# Reshaping a minibinder against a DUF1380 domain-containing protein

The target was a DUF1380 domain-containing protein from Enterobacteriaceae, possibly a single domain of it: MRGESMYGTCETLCRALAAKYSGDTPLMLVIWSPEEIQALADGMDISLSDHEIRTVLAHLEDIPED

The starting design was an 87-residue minibinder: SLRRMELELESEGNTYNVIADVFDMGDKYRLVVRIYKNGKLVKYVDVEKKSKEELMEAVKKVVKEVADDPDLKVIFVLIYRFIRKLN

Co-folded model of the target and the binder:
Amino acid sequence: MRGESMYGTCETLCRALAAKYSGDTPLMLVIWSPEEIQALADGMDISLSDHEIRTVLAHLEDIPED
Amino acid sequence: SLRRMELELESEGNTYNVIADVFDMGDKYRLVVRIYKNGKLVKYVDVEKKSKEELMEAVKKVVKEVADDPDLKVIFVLIYRFIRKLN
Repeated sequence: MRGESMYGTCETLCRALAAKYSGDTPLMLVIWSPEEIQALADGMDISLSDHEIRTVLAHLEDIPED
Repeated sequence: SLRRMELELESEGNTYNVIADVFDMGDKYRLVVRIYKNGKLVKYVDVEKKSKEELMEAVKKVVKEVADDPDLKVIFVLIYRFIRKLN
């Protein structure tokens, strides 16, 4: 099953959700933040710069679904 | 079975195209990665391992080997996550 992916600041994403859905619409969200990318890097025993973290975040949607 | 990750990444005027293939062969896994920079192949990885976990370890090693190249580093971090998601 294919979900829609969004990347941006918290403010931008909140506006996009509010524009697309009514307040009564039930949603399920999967959120990746810099903290989750830092944890991934820690598990790999590497460090990432802030720019590298943002680049990883921006490209998570490029991973194929079944 | 075959699972493929395709990625296009732009950085500092360069365009990278990445193809990562994971073959689940039953008793082993094979990872083949091709990375093109501006259309030219600049990185090729072809490894077989007994398990998904060993493939992930191989990718961690590659990330450390390319750590001085931020673009390749990010690409292999994404490949690591791709493999981790596979069932």

The site combined hydrophobic target residues, including Leu40, Met44, Val56 and Leu60, with acidic ones such as Asp45 and Glu52. The binder's second helix lay across the hydrophobic group, its first helix met target Met44 to Ile46, and its first strand ran beside target His59 to Pro64.

All structures and binding outcomes here were computed, and none was tested by experiment. Each mutant was made from the best design so far and compared with it.

## The first strand and the two helices

The first mutant, L7M with L9F and L78R, was predicted to bind far more weakly. On the second helix, binder Leu78 had rested against target Val56 and His59. Arginine left Val56, touching target Leu60 and hydrogen-bonding to the His59 backbone, while on the strand binder Met7 lost target Asp62. A charge in a hydrophobic spot may have been costly, though the strand mutations could have contributed.

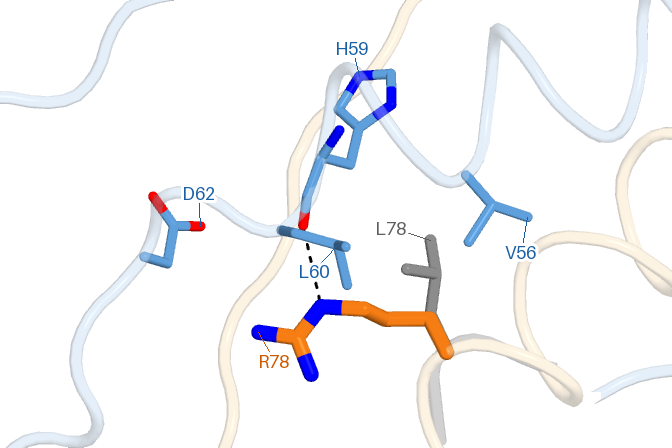
L78R beside target Val56, His59 and Leu60, with the old side chain in gray, the new one in orange and target residues in blue. In every panel, a dashed line is a polar contact in that particular model; a bond that most other predictions lack is treated as absent in the text.

R4Y with V63W left predicted binding about the same. Binder position 4 only grazed target Pro64 either way, and on the first helix Trp63 met target Met44 and Ile46 as valine had. Some contacts shifted elsewhere, but there seemed to be room for a large ring. The starting design was retained.

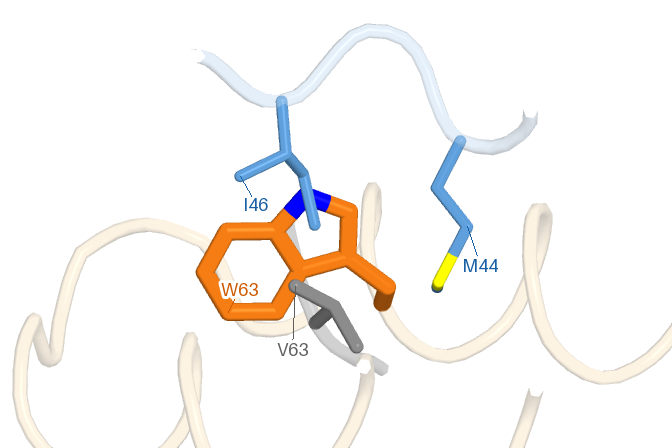
V63W with target Met44 and Ile46.

Combining L9M and K64H made no appreciable difference to predicted binding. Binder Met9 added target Thr55 to its His59 contact. On the first helix, His64 kept lysine's packing against target Asp45 and Ile46 and hydrogen-bonded to the backbone of Met44 and Asp45. The added contacts brought no net benefit, and the pair was set aside.

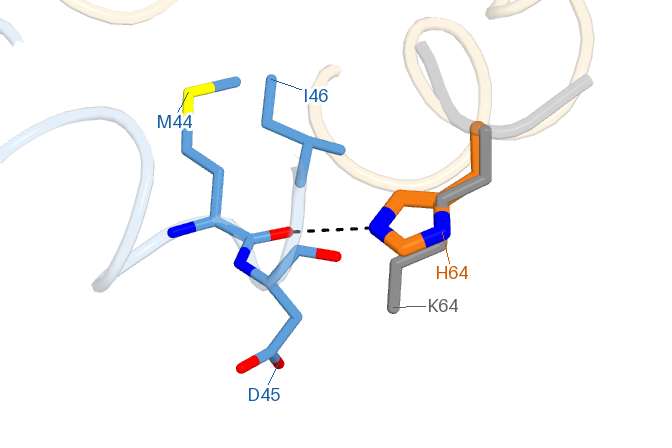
K64H with target Met44, Asp45 and Ile46.

## The second helix and its neighbours

L7R, V77L and Y80W together were predicted to impair binding severely. Binder Leu77 reached target Leu48 in place of Val56, and the adjacent binder Leu78 lost Val56 and His59. Binder Trp80 kept tyrosine's partners, while Arg7 shifted from target His59 toward Ile63 and Pro64. The bulkier residues may have unseated the helix from Val56.

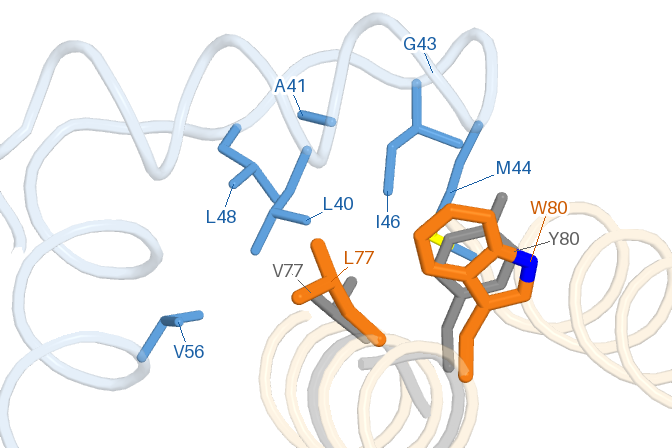
V77L and Y80W among target Leu40, Met44, Leu48 and Val56.

The mutant carrying V74K and V77I was predicted to bind much more weakly. Both binder valines had touched target Val56, with Val74 also against Glu52 and Thr55, and Val77 against Leu40 and Met44. The mutant could not be placed reliably, so crowding of this helix face is only an inference from the old contacts.

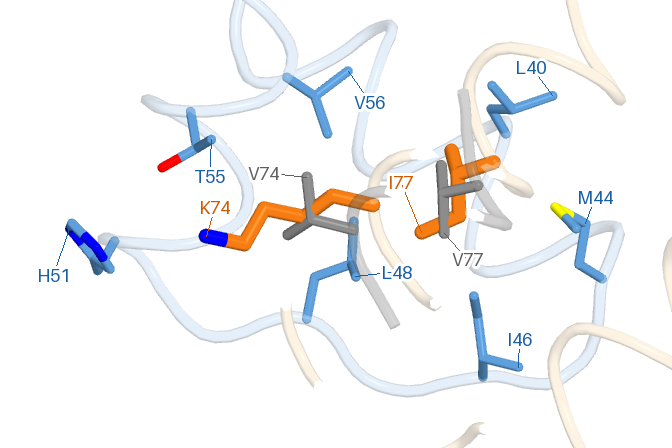
V74K and V77I with target Leu40, Met44, Thr55 and Val56.

K60Y, K64M and L78Q were predicted to impair binding greatly, and no dependable arrangement of the complex emerged. The mutations removed the binder lysines beside target Asp45, including the salt-bridging Lys60, and put a polar amide where Leu78 had covered target Val56. Either change could plausibly have hurt.

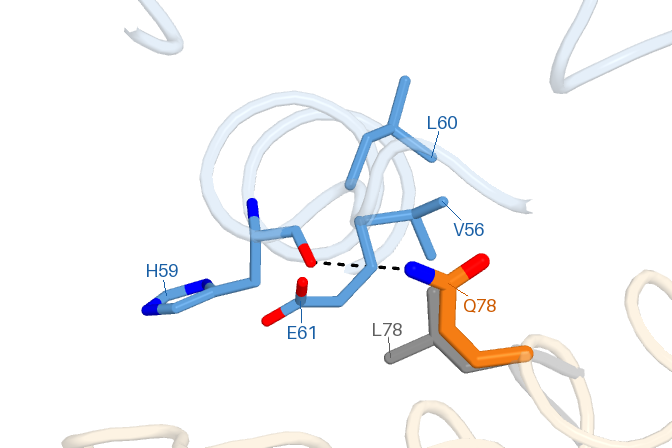
L78Q with target Val56, His59 and Leu60.

With K64R and K73L, the binder was predicted to bind more weakly. Its Lys73 had formed a salt bridge with target Glu52 and a hydrogen bond to the Ser47 backbone. A leucine side chain can do neither, and it kept only the packing against target Leu48. Binder Arg64 also made no lasting contact, so both positions may have contributed.

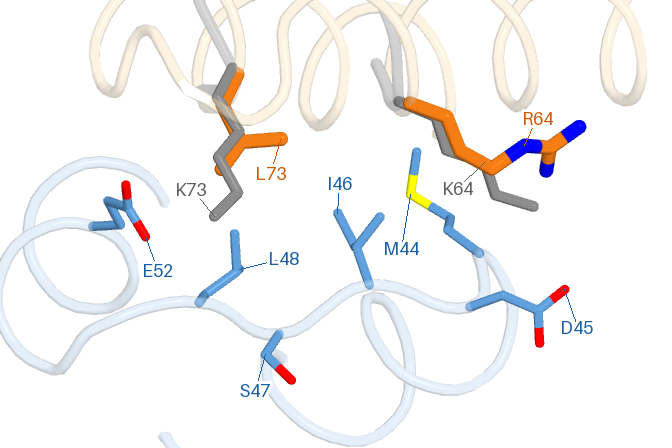
K64R and K73L with target Asp45, Ile46, Ser47, Leu48 and Glu52.

## The strands at the rim

Predicted binding was essentially unchanged by E8K with F23L, which were not kept. Binder position 8 only brushed target His59 before and after, and position 23, on the second strand, had no consistent partner. That remoteness probably explains why a charge reversal mattered so little, even though binder Leu7 lost target Asp62.

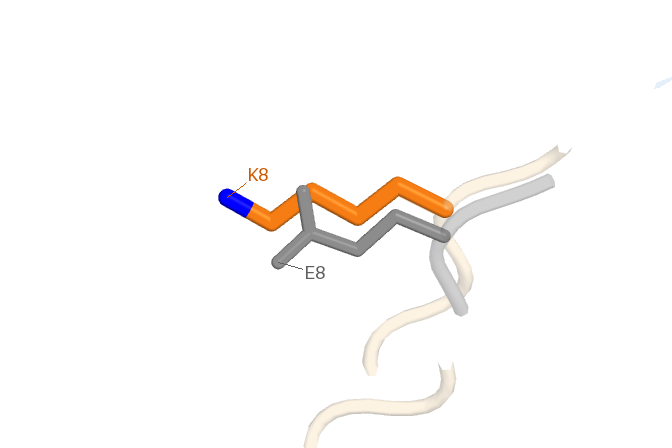
E8K, with no target residue near enough to be drawn.

## Along the face of the second helix

R4L, L7A and L78A gave a mutant predicted to bind far more weakly, with no trustworthy position on the target. Binder Arg4 had hardly touched the site, but Leu7 had covered target His59 and Asp62, and Leu78 had covered Val56 and His59. Alanine was probably too short to replace that packing.

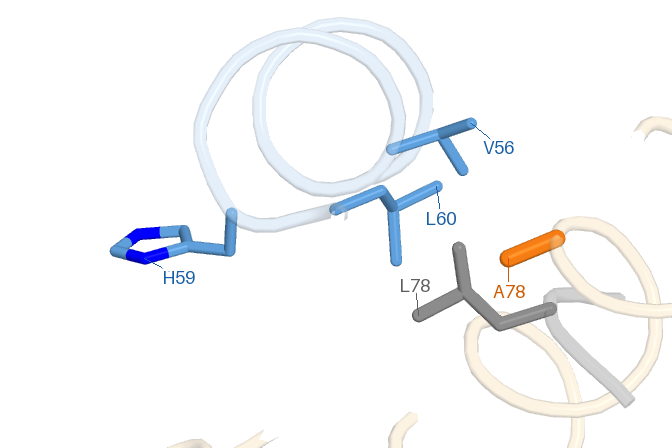
L78A with target Val56, His59 and Leu60.

Pairing P70H with L78Y was predicted to impair binding sharply. Binder His70 stayed on target Glu52, as proline had. Binder Tyr78 behaved like the earlier arginine, leaving target Val56 for Leu60 and a hydrogen bond to the His59 backbone. This suggested that such a bond was a poor exchange for leucine's fit against Val56.

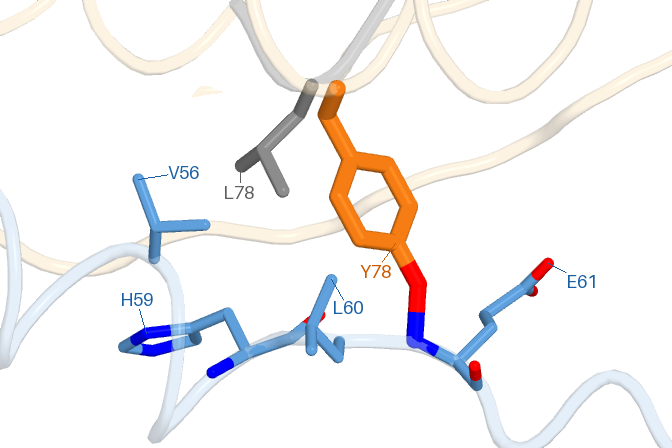
L78Y beside target Val56, His59 and Leu60.

The combination of E8L, Y80L and F82I was predicted to bind more weakly. Binder position 8 remained marginal. Binder Leu80 kept target Met44 but lost Leu40, and Ile82 kept target Ile63 but lost Pro64. Reduced coverage by the smaller side chains may have mattered, although contacts also fell away on the first helix.

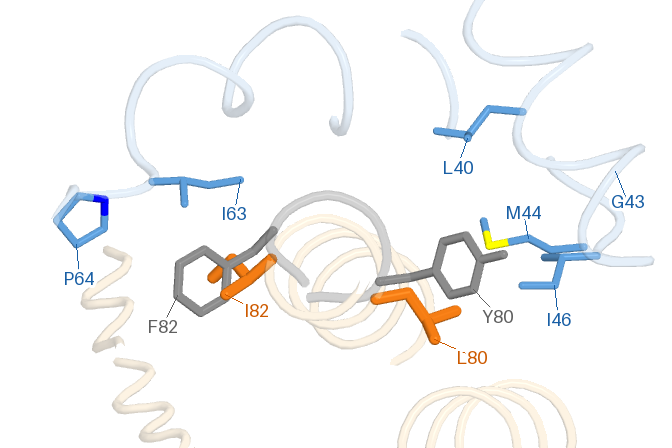
Y80L and F82I with target Leu40, Met44, Ile63 and Pro64.

Much weaker binding was predicted for K60L, V74L and R84V, and the mutant's placement was uncertain. Binder Arg84 had only skimmed target Trp32 and Leu40. Likelier causes were the loss of the charge that paired with target Asp45, or extra bulk where binder Val74 had fitted against target Glu52, Thr55 and Val56.

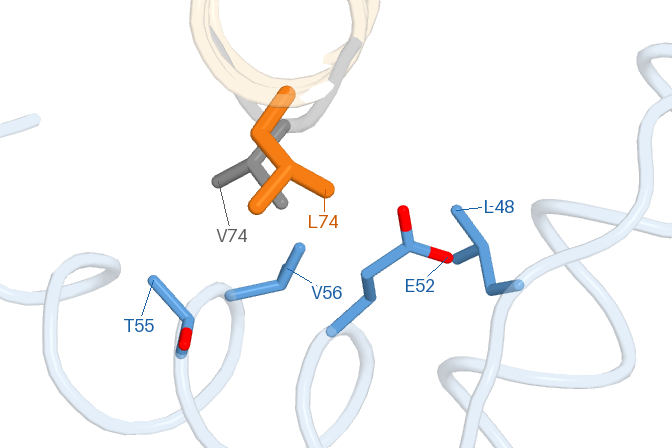
V74L with target Leu48, Glu52, Thr55 and Val56.

## The first helix and the binder's two ends

V63A with F82G was predicted to improve binding, and this mutant became the best design so far. Binder Ala63 now scarcely reached target Met44 and Ile46, and Gly82 gave up most of phenylalanine's contact with target Ile63 and Pro64. Meanwhile binder Lys60 gained a hydrogen bond to the target Gly43 backbone and packing against Asp45, and binder Lys73 traded packing on target Glu52 for Ile46. Trimming may have let the binder settle differently, but the local contacts alone do not explain the gain.

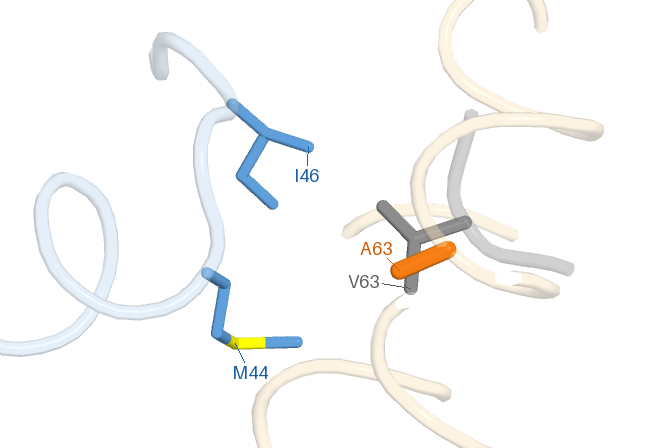
V63A with target Met44 and Ile46.

On that background, L9N and K64F were predicted to impair binding. Binder position 9 switched from target Thr55 to His59. Binder Lys64 had by now formed a salt bridge with target Asp45, whereas phenylalanine only grazed that loop, and binder Lys60 lost its bond to target Gly43. A nonpolar ring seemed ill suited to this acidic spot, though its effect was not isolated.

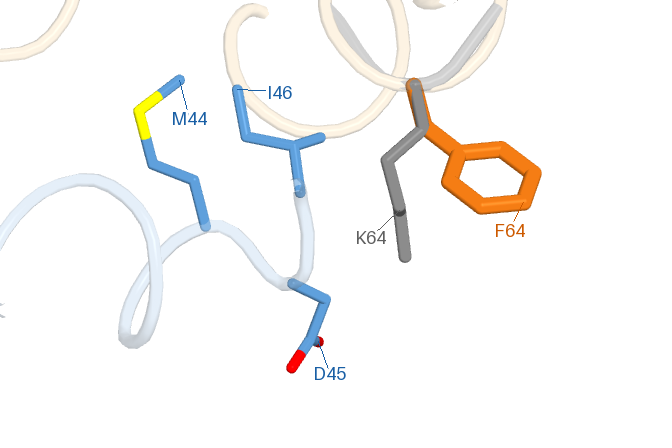
K64F with target Met44, Asp45 and Ile46.

R3H, E6I and K85Q left predicted binding about level and were not carried forward. Binder Arg3 had bonded to the target Pro64 backbone and paired with Asp66, while binder Lys85 had paired with target Glu65. Their replacements made only glancing contact, and binder position 6 stayed peripheral. These salt bridges apparently added little, perhaps because water competes well at an interface's edge.

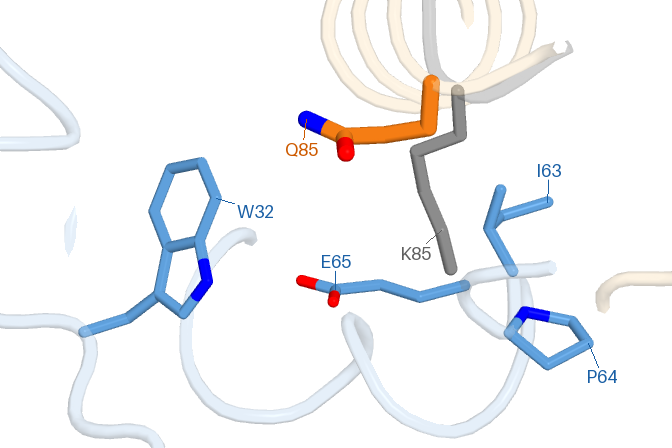
K85Q with target Trp32, Ile63, Pro64 and Glu65.

The mutant with K64H, F76L and L86N was predicted to bind more tightly and became the best design so far. Binder His64 exchanged lysine's salt bridge for hydrogen bonds to the backbone of target Met44 and Asp45, while position 76 still only brushed Met44. Binder Asn86 hydrogen-bonded to target Glu65, where leucine had merely grazed Asp66. Glu65 also gained packing from binder Arg81 and lost its salt bridge to Lys85. Since K64H had been neutral alongside L9M, the gain may have depended on the accompanying mutations or the new background.

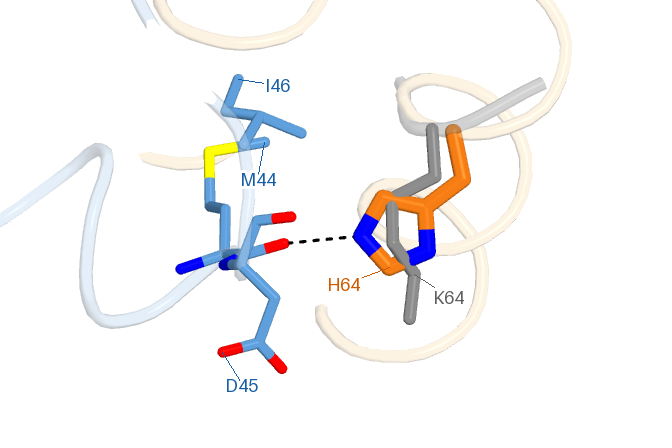
K64H beside target Met44, Asp45 and Ile46.

R81V, G82A and N86T had little net effect on predicted binding and were not adopted. Binder Val81 kept target Trp32 and Leu40 but lost Leu60 and arginine's polar links to Ile63 and Glu65, and binder Thr86 disengaged. In possible compensation, binder Val81 and Ala82 both lay against target Ile63, and binder Lys85 regained its salt bridge to Glu65.

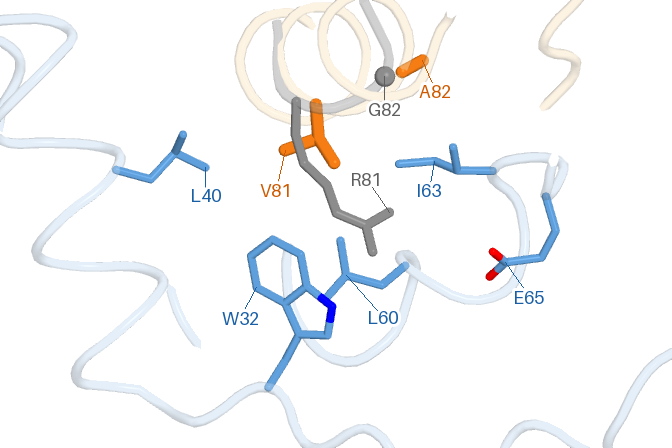
R81V and G82A with target Trp32, Leu40, Leu60, Ile63 and Glu65.

## The start of the second helix

A63L, P70K and V74R were predicted to impair binding drastically, leaving no credible model of the complex. Binder Pro70 and Val74 had both touched target Glu52, so positive charges might have seemed suitable, but Val74 also sat against target Thr55 and Val56. Because binder position 63 had earlier accepted tryptophan, crowding by Arg74 is a likelier cause, though Lys70 cannot be excluded.

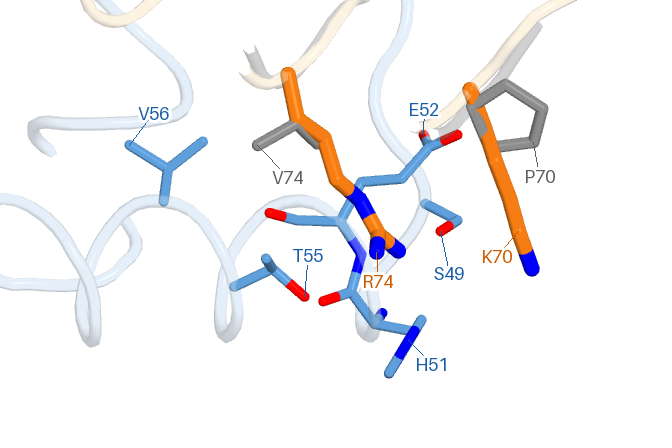
V74R and P70K, with the mutant laid onto the earlier design's pose, near target Ser49, His51, Glu52, Thr55 and Val56.

## The whole interface

The best design overall carried V63A, K64H, F76L, F82G and L86N: SLRRMELELESEGNTYNVIADVFDMGDKYRLVVRIYKNGKLVKYVDVEKKSKEELMEAVKKVAHEVADDPDLKVILVLIYRGIRKNN

It was predicted to bind far more tightly than the starting design, and its interface was modelled with confidence.

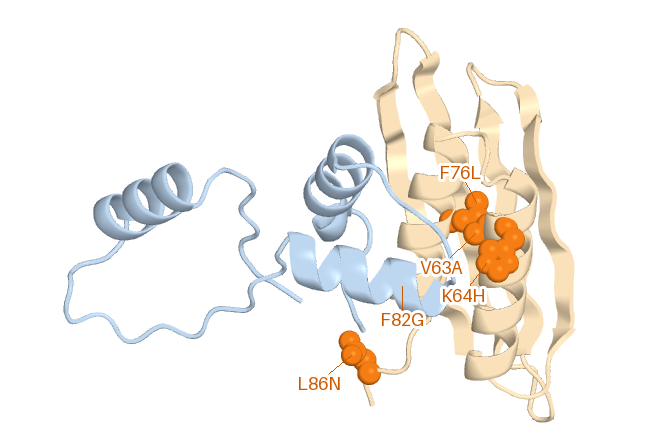
The final complex, with the target in pale blue, the binder in pale orange and side chains that differ from the start as orange spheres.

The predictions favored a binder helix presenting Val74, Val77 and Leu78 to the surface around target Val56, with Tyr80 covering target Leu40 and Met44. Every mutant altering binder position 74, 77 or 78 was predicted to bind far more weakly. Each carried other mutations too, so the preference for compact valines and a leucine is an inference from the pattern.

Around this core, the predictions favored polar partners: binder Lys73 for target Glu52 and the Ser47 backbone, binder Lys60 for target Asp45, and histidine or lysine at binder position 64. Small residues at binder positions 63 and 82 were favored as a pair, while contacts with target Glu65 and Asp66 could be traded with little predicted effect. The changes to avoid, on this evidence, were added bulk or charge at binder positions 74 and 77, replacement of Leu78, and nonpolar side chains in place of those that met target Asp45 and Ser47.